Side-chain preferences of a minibinder against a DUF5615 domain

The surface that the binder covers on this DUF5615 domain-containing protein from Actinomycetota is made mostly of loops, with short helical stretches and a little strand. It mixes aliphatic and aromatic side chains with several lysines and arginines.

The target sequence is: MRFLIDEMFPPVACVRLGELGHDAVHVRDRGVEACPDQDVAAVAAREGRVLVTENVKDFAAERDLVVVCVLKSRLPAQGMGPHLADLLDGWASANSQPYVGLHWPKTSG

The starting design, an 83-residue minibinder, is: SRLEEDRDELRDIFEAFKINMRVDRSLGDRDGIIKGVNILSQFLREVLSDVRAQPDSDEVRRAMRLIRALMKGVPEVGKEMLQ

All structures and binding effects described here, however plausible, are computed predictions and not measurements.

The binder meets the target with two helices. Helix 1 runs from the target's Leu71 and Ser73, past Val56 and Lys57, to Arg63 and Tyr99, while helix 2 lies along the target's Tyr99, His103, Trp104 and Arg74. Each variant is made from and compared with the working design, the best so far, which is initially the starting design.

L27Q/D50Y underperforms the working design in silico by a wide margin. The binder's Leu27 rests against target Arg63, and its Asp50 forms a salt bridge with target Arg74. Glutamine makes the first site more polar and tyrosine removes the charge from the second, so both ends of the interface may suffer. The variant cannot be placed reliably, leaving its new contacts unknown.

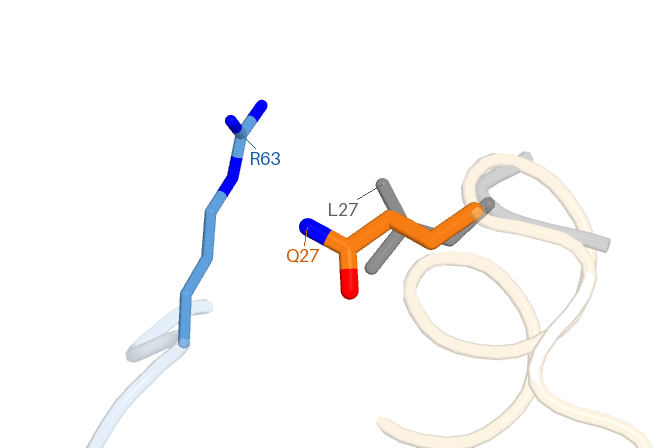
L27Q is shown beside target Arg63, with the old side chain in gray, the new one in orange and the target in blue. Only one of the repeated predictions is pictured each time, with dashes for its possible hydrogen bonds; the text follows the consensus of the predictions, so the two can differ.

F17I/F43M falls far short of the working design in silico. Binder Phe17 lies against target Leu102 and His103, and binder Phe43 against target Trp104. No dependable pose emerges. Both replacements remain hydrophobic, which suggests that ring size or shape matters for at least one position.

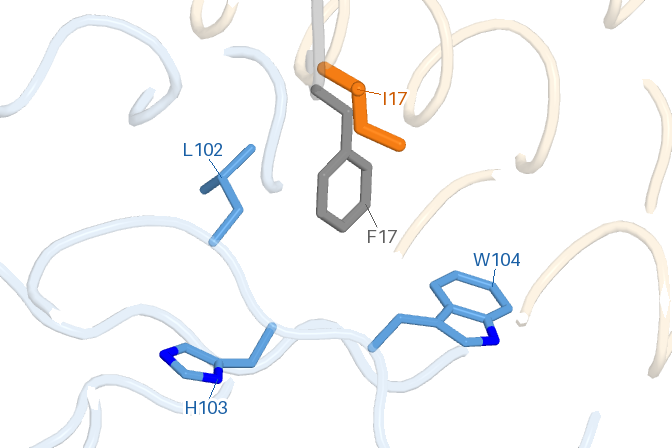
F17I appears with target Leu102, His103 and Trp104.

With A16P/V23S, the binder greatly underperforms in silico. Its Ala16 sits against target Val56 and Lys57, and its Val23 against target Ala61 and Arg63. Proline lacks the amide hydrogen that a helix uses and may distort helix 1, while serine offers less nonpolar surface than valine. The modelled complex is too uncertain to confirm either effect.

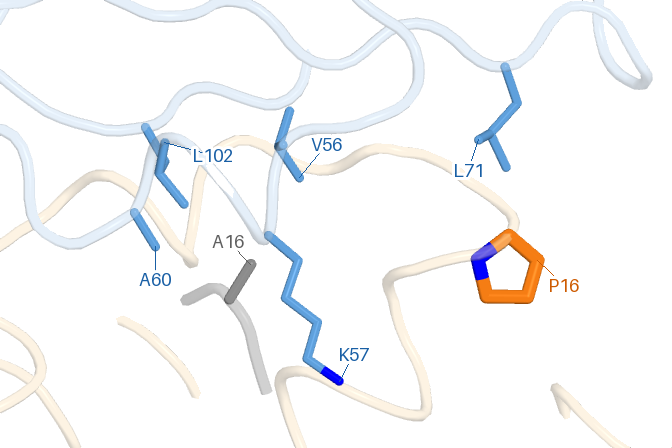
A16P is laid onto the earlier design's pose near target Val56, Lys57 and Ala60.

I13K/F17Y also underperforms heavily in silico, and its position on the target is unresolved. Binder Ile13 touches target Cys69, Leu71 and Trp104, where a long, charged lysine would probably be costly to bury. Tyrosine adds a hydroxyl to the binder ring that meets target Leu102 and His103, and its share of the loss cannot be separated.

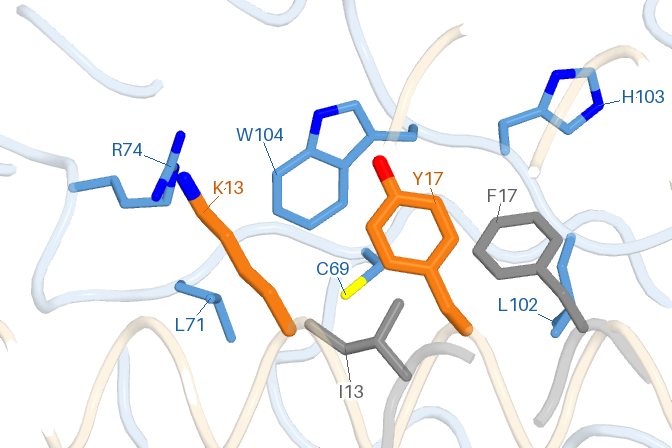
I13K/F17Y is overlaid on the earlier pose, with target Cys69, Leu71, Leu102, His103 and Trp104.

The variant E9L/A16V underperforms severely in silico. Binder Glu9 lies near the like charge of target Glu54, but also contacts target Leu71 and hydrogen-bonds to Ser73. Leucine would remove the repulsion and the hydrogen bond together, and valine may crowd the space that binder Ala16 occupies against target Val56 and Lys57. Without a trustworthy pose, both remain inferences.

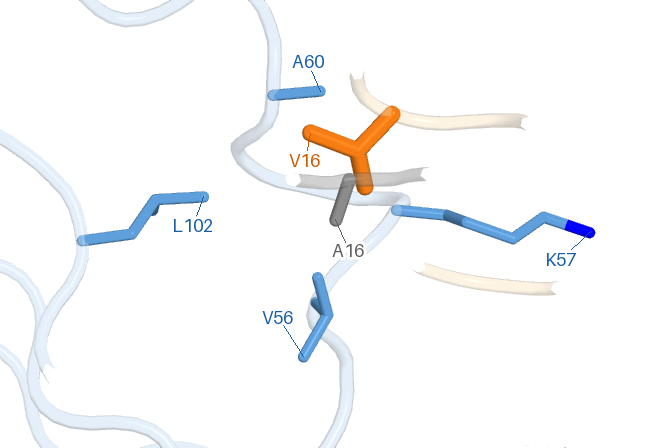
A16V is drawn among target Val56, Lys57, Ala60 and Leu102.

In silico, V23L/D24M performs far below the working design and yields no clear binding mode. Methionine is a poor substitute for binder Asp24 as a hydrogen-bond partner of target Tyr99. Leucine also needs more room than binder Val23 beside target Ala61 and Arg63. Either mutation could account for the result.

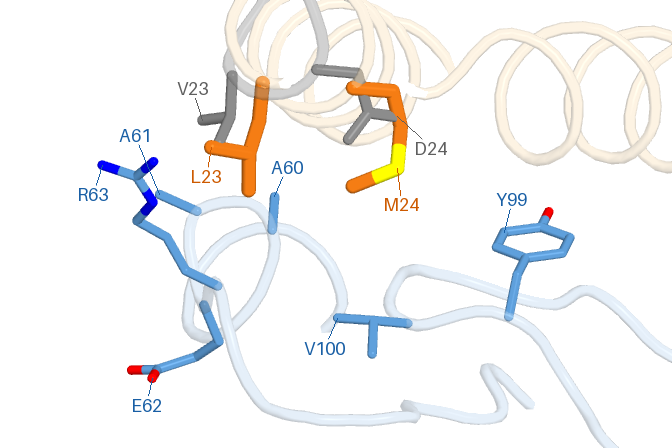
V23L/D24M is shown with target Ala61, Arg63 and Tyr99.

Introducing I13W/N20F makes the binder underperform sharply in silico. Tryptophan may be too large for the site of binder Ile13, bounded by target Cys69, Leu71 and Trp104. Binder Asn20 touches target Leu102 and hydrogen-bonds to Tyr99, a bond that phenylalanine cannot keep. Where the new rings would lie is uncertain.

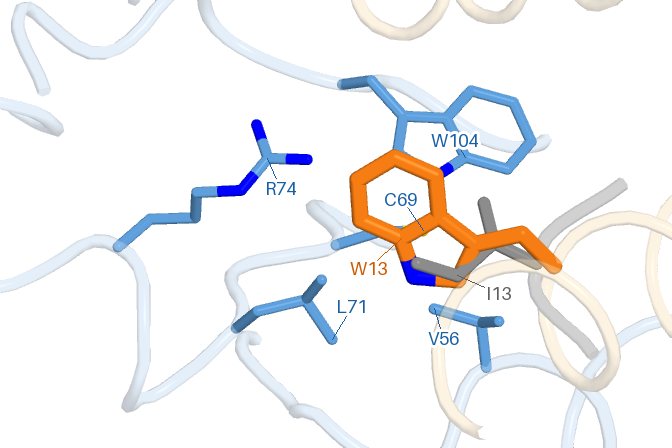
I13W appears beside target Cys69, Leu71 and Trp104.

G32V/I39L, on helix 2, underperforms by a large margin in silico, with no credible placement. Binder Gly32 only grazes target Tyr99, while binder Ile39 leans on target Tyr99 and His103. Adding a side chain at the first position and moving the branch point at the second may spoil the fit around this tyrosine.

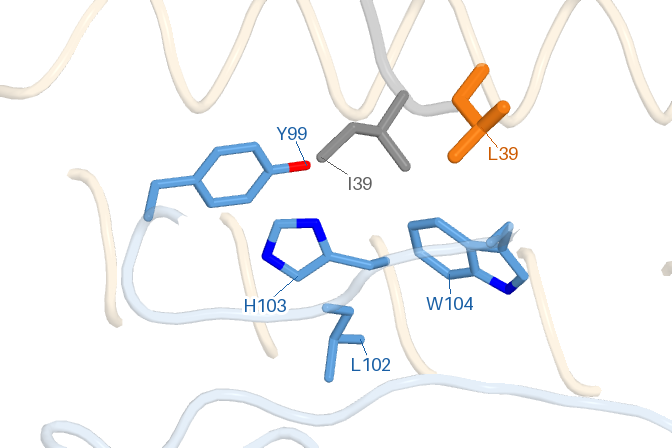
I39L is drawn with target Tyr99, Leu102, His103 and Trp104.

D6E/L27Q underperforms in silico, though less severely. Binder Asp6 makes only marginal contact with target Ser73, and glutamate keeps its charge. Glutamine again replaces the binder leucine that meets target Arg63. A second loss involving L27Q casts suspicion on it, but the mutation is not isolated and the variant's pose is unreliable.

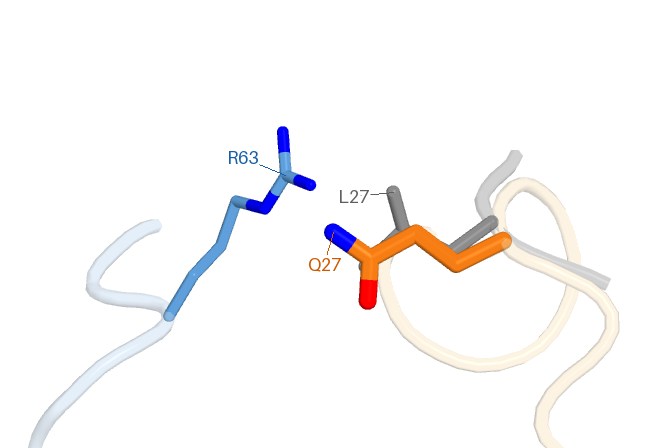
L27Q is shown next to target Arg63.

The pair D12K/N20I strongly underperforms in silico. Binder Asp12 forms a salt bridge with target Lys57, so lysine would turn an attraction into a repulsion. Isoleucine cannot reproduce the hydrogen bond from binder Asn20 to target Tyr99. These polar losses are a plausible cause, although the complex is not modelled with confidence.

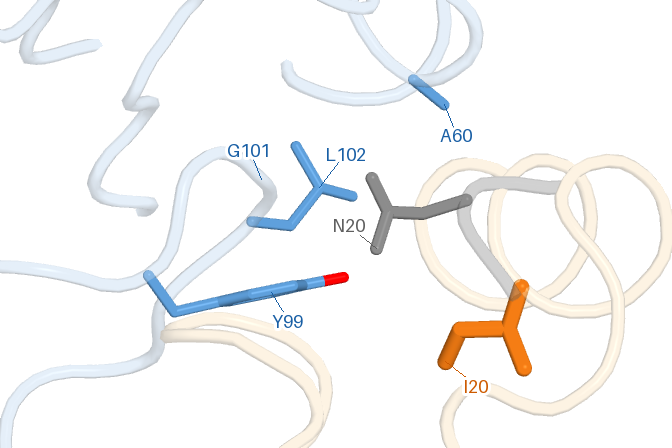
N20I is laid onto the earlier pose near target Tyr99, Gly101 and Leu102.

The pair I13N/N20K strongly outperforms the working design in silico and takes its place. Binder Lys20 keeps the hydrogen bond to target Tyr99 and the contact with Leu102, and also reaches the target's Gly101 and bonds to the backbone of Val100. A long side chain ending in a donor appears to suit this loop. Binder Asn13 still touches target Trp104 but gives up Cys69 and Leu71.

Elsewhere, binder Asp6 gains a hydrogen bond to target Ser73, the backbone of binder Gly32 bonds to target Tyr99, and binder Leu40 meets target Trp104. The binder loses the bond from its Glu9 to Ser73, the salt bridge from its Asp12 to Lys57 and the contact of its Phe17 with Leu102. The interface seems to resettle as a whole, and neither mutation can take sole credit.

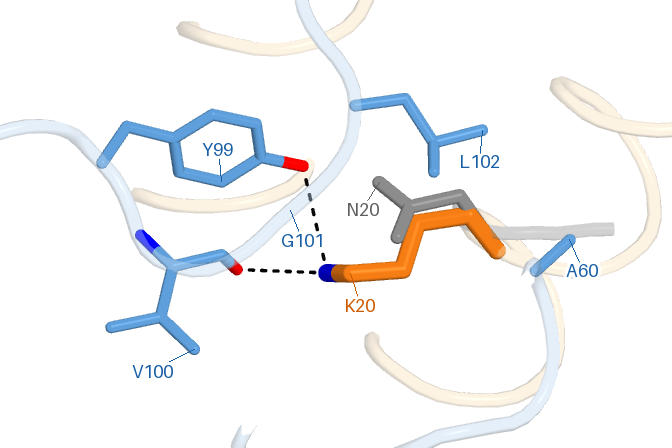
N20K appears with target Tyr99, Val100, Gly101 and Leu102.

Against this new working design, K20E/V23L underperforms drastically in silico and has no well-defined pose. Glutamate reverses the charge of binder Lys20 and cannot donate a hydrogen bond to the target backbone at Val100. V23L, which enlarges the side chain facing target Ala61, also occurs in an earlier losing variant and may contribute.

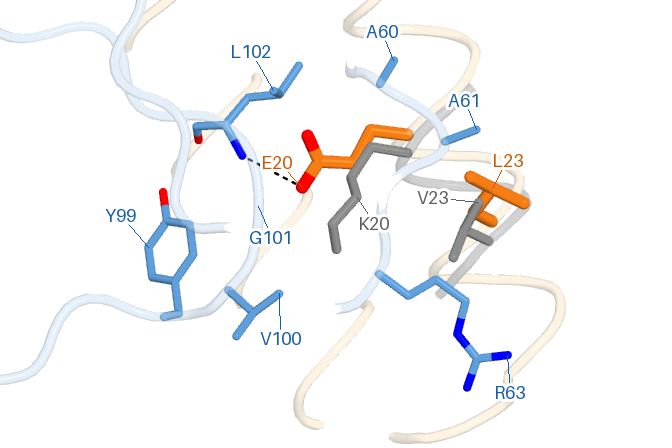
K20E/V23L is drawn with target Ala61, Arg63, Tyr99 and Val100.

L27K/D50K underperforms the working design in silico. Binder Lys27 preserves the contact with target Arg63 and adds a hydrogen bond to its backbone, and binder Ser26 bonds to the same arginine. Binder Lys50, however, trades the salt bridge with target Arg74 for a hydrogen bond to Thr107. The binder's Phe43 and Glu46 also disengage from Arg74, and Glu46 no longer packs against Thr107. The losses around Arg74 probably outweigh the new bonds.

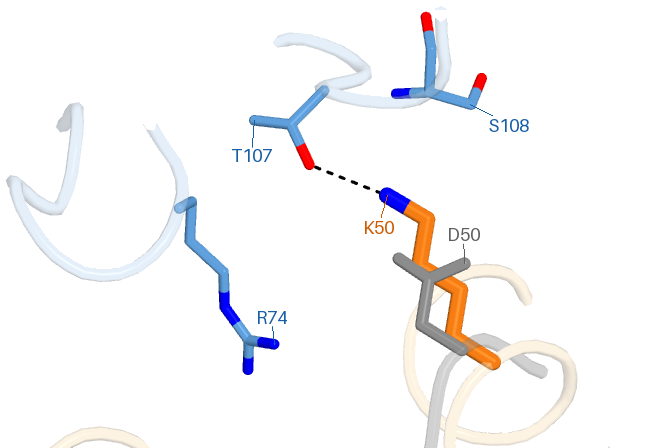
D50K is shown with target Arg74, Thr107 and Ser108.

N13S/Q42S outperforms in silico and becomes the working design, with binder Lys20 carried forward. Where binder Asn13 only touches target Trp104, serine also hydrogen-bonds to it. Binder Gln42 scarcely reaches target Lys106, whereas Ser42 lies against it and forms a hydrogen bond. Short hydroxyl side chains may let both helices seat more comfortably.

Binder Arg2 now bonds to the backbone of target Leu75, and binder Glu9 and Asp12 recover their links to target Ser73 and Lys57. Binder Lys20 loses its contacts with target Val100 and Gly101, so these seem dispensable.

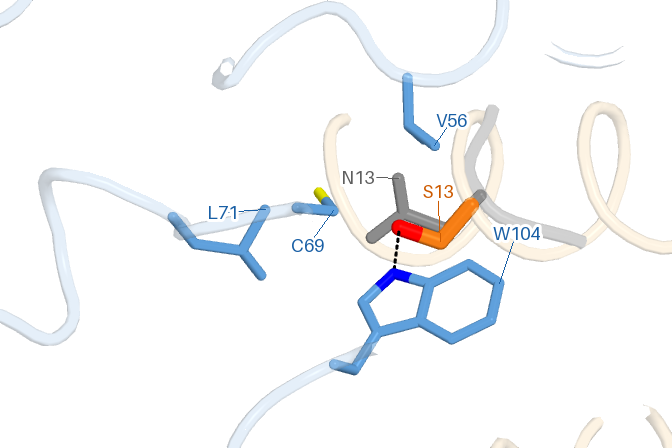
N13S appears among target Val56, Cys69, Leu71 and Trp104.

K35I/E46Y underperforms the updated working design by a wide margin in silico. Binder Glu46 forms a salt bridge with target Arg74, touches Lys106, and hydrogen-bonds to the side chains and backbone of Thr107 and Ser108. A bulky, neutral tyrosine is unlikely to sustain that network. Isoleucine may also fit target Tyr99 less well than flexible binder Lys35 does, but no reliable pose is available to tell.

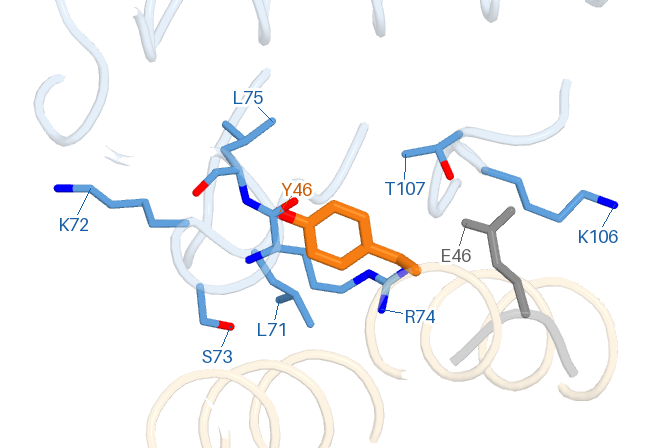
E46Y is overlaid on the earlier pose beside target Arg74, Lys106 and Thr107.

With K35Y/V47Y, the design again greatly underperforms in silico. Binder Lys35 lies along target Tyr99, and binder Val47 against target Arg74. Rigid aromatic rings may be too bulky for one or both of these places on helix 2, although their actual contacts cannot be assigned.

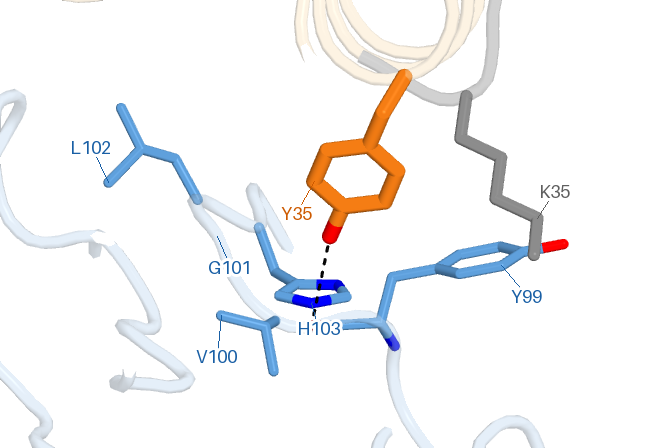
K35Y is drawn beside the target loop from Tyr99 to His103.

D6E/I39E roughly matches the working design in silico and is not carried forward. Binder Glu6 exchanges the aspartate's hydrogen bond to target Ser73 for packing and a salt bridge with Arg74. Binder Glu39 keeps isoleucine's contacts with target His103 and Trp104 and bonds to the Trp104 backbone, but leaves Tyr99. Binder Glu9 gains bonds to the target backbone at Lys72 and Ser73, and binder Leu10 meets target Leu71. Meanwhile, binder Lys20 and Gly32 lose their bonds to target Tyr99, and binder Glu46 its bond to the backbone of target Ser108. Gains and losses appear to cancel.

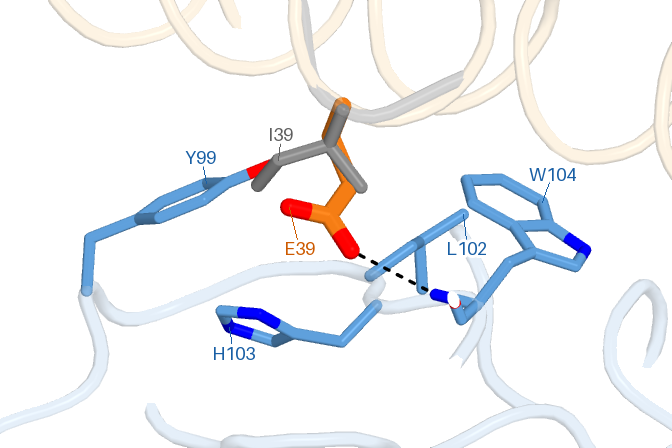
I39E is shown with target Tyr99, Leu102, His103 and Trp104.

D12E/F43L underperforms heavily in silico. Binder Glu12 retains the salt bridge to target Lys57. Binder Phe43 spans target Leu71, Arg74 and Trp104, whereas leucine reaches only the tryptophan. The missing ring is therefore the likelier cause, though the mutations are not tested apart.

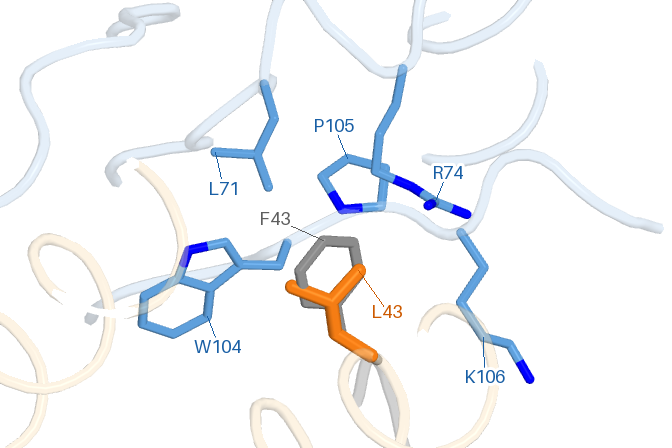
F43L appears with target Leu71, Arg74 and Trp104.

The best design overall carries I13S/N20K/Q42S relative to the start, which it far outperforms in silico, and its interface is predicted with confidence.

Its sequence is: SRLEEDRDELRDSFEAFKIKMRVDRSLGDRDGIIKGVNILSSFLREVLSDVRAQPDSDEVRRAMRLIRALMKGVPEVGKEMLQ

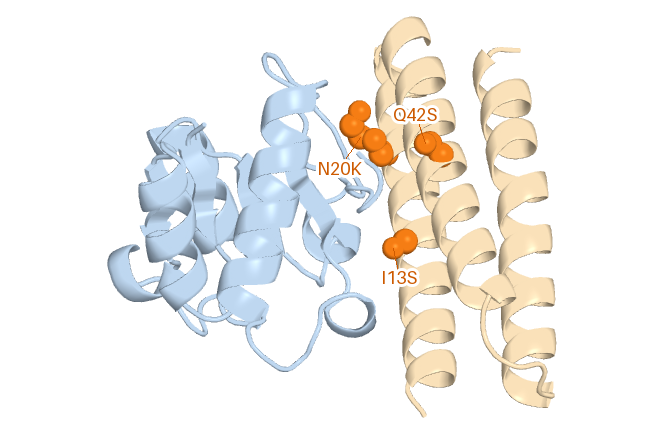
The final complex is shown with the target in pale blue, the binder in pale orange and the I13S/N20K/Q42S side chains as orange spheres.

Because the mutations come in pairs, preferences at single positions are inferences. Around target Trp104 and Lys106, the predictions favor small polar side chains at binder positions 13 and 42, with phenylalanine kept at 43. Facing target Tyr99, they favor a long hydrogen-bond donor, lysine, at binder position 20, supported by the binder's Asp24, Gly32 and Lys35. They also favor acids opposite the target's basic residues: binder Asp12 for Lys57, and binder Glu46 and Asp50 for Arg74. The binder's nonpolar Ala16, Val23 and Leu27 are best retained, while positions 6 and 39 tolerate glutamate when changed together.

The predictions disfavor reversing the charges at binder positions 12, 20 and 50, placing a large residue at 13 or a hydrophobic one at 20, putting proline in helix 1, and adding aromatic bulk along the interface. Better predicted binding to this surface goes with well-placed polar groups around the existing hydrophobic contacts.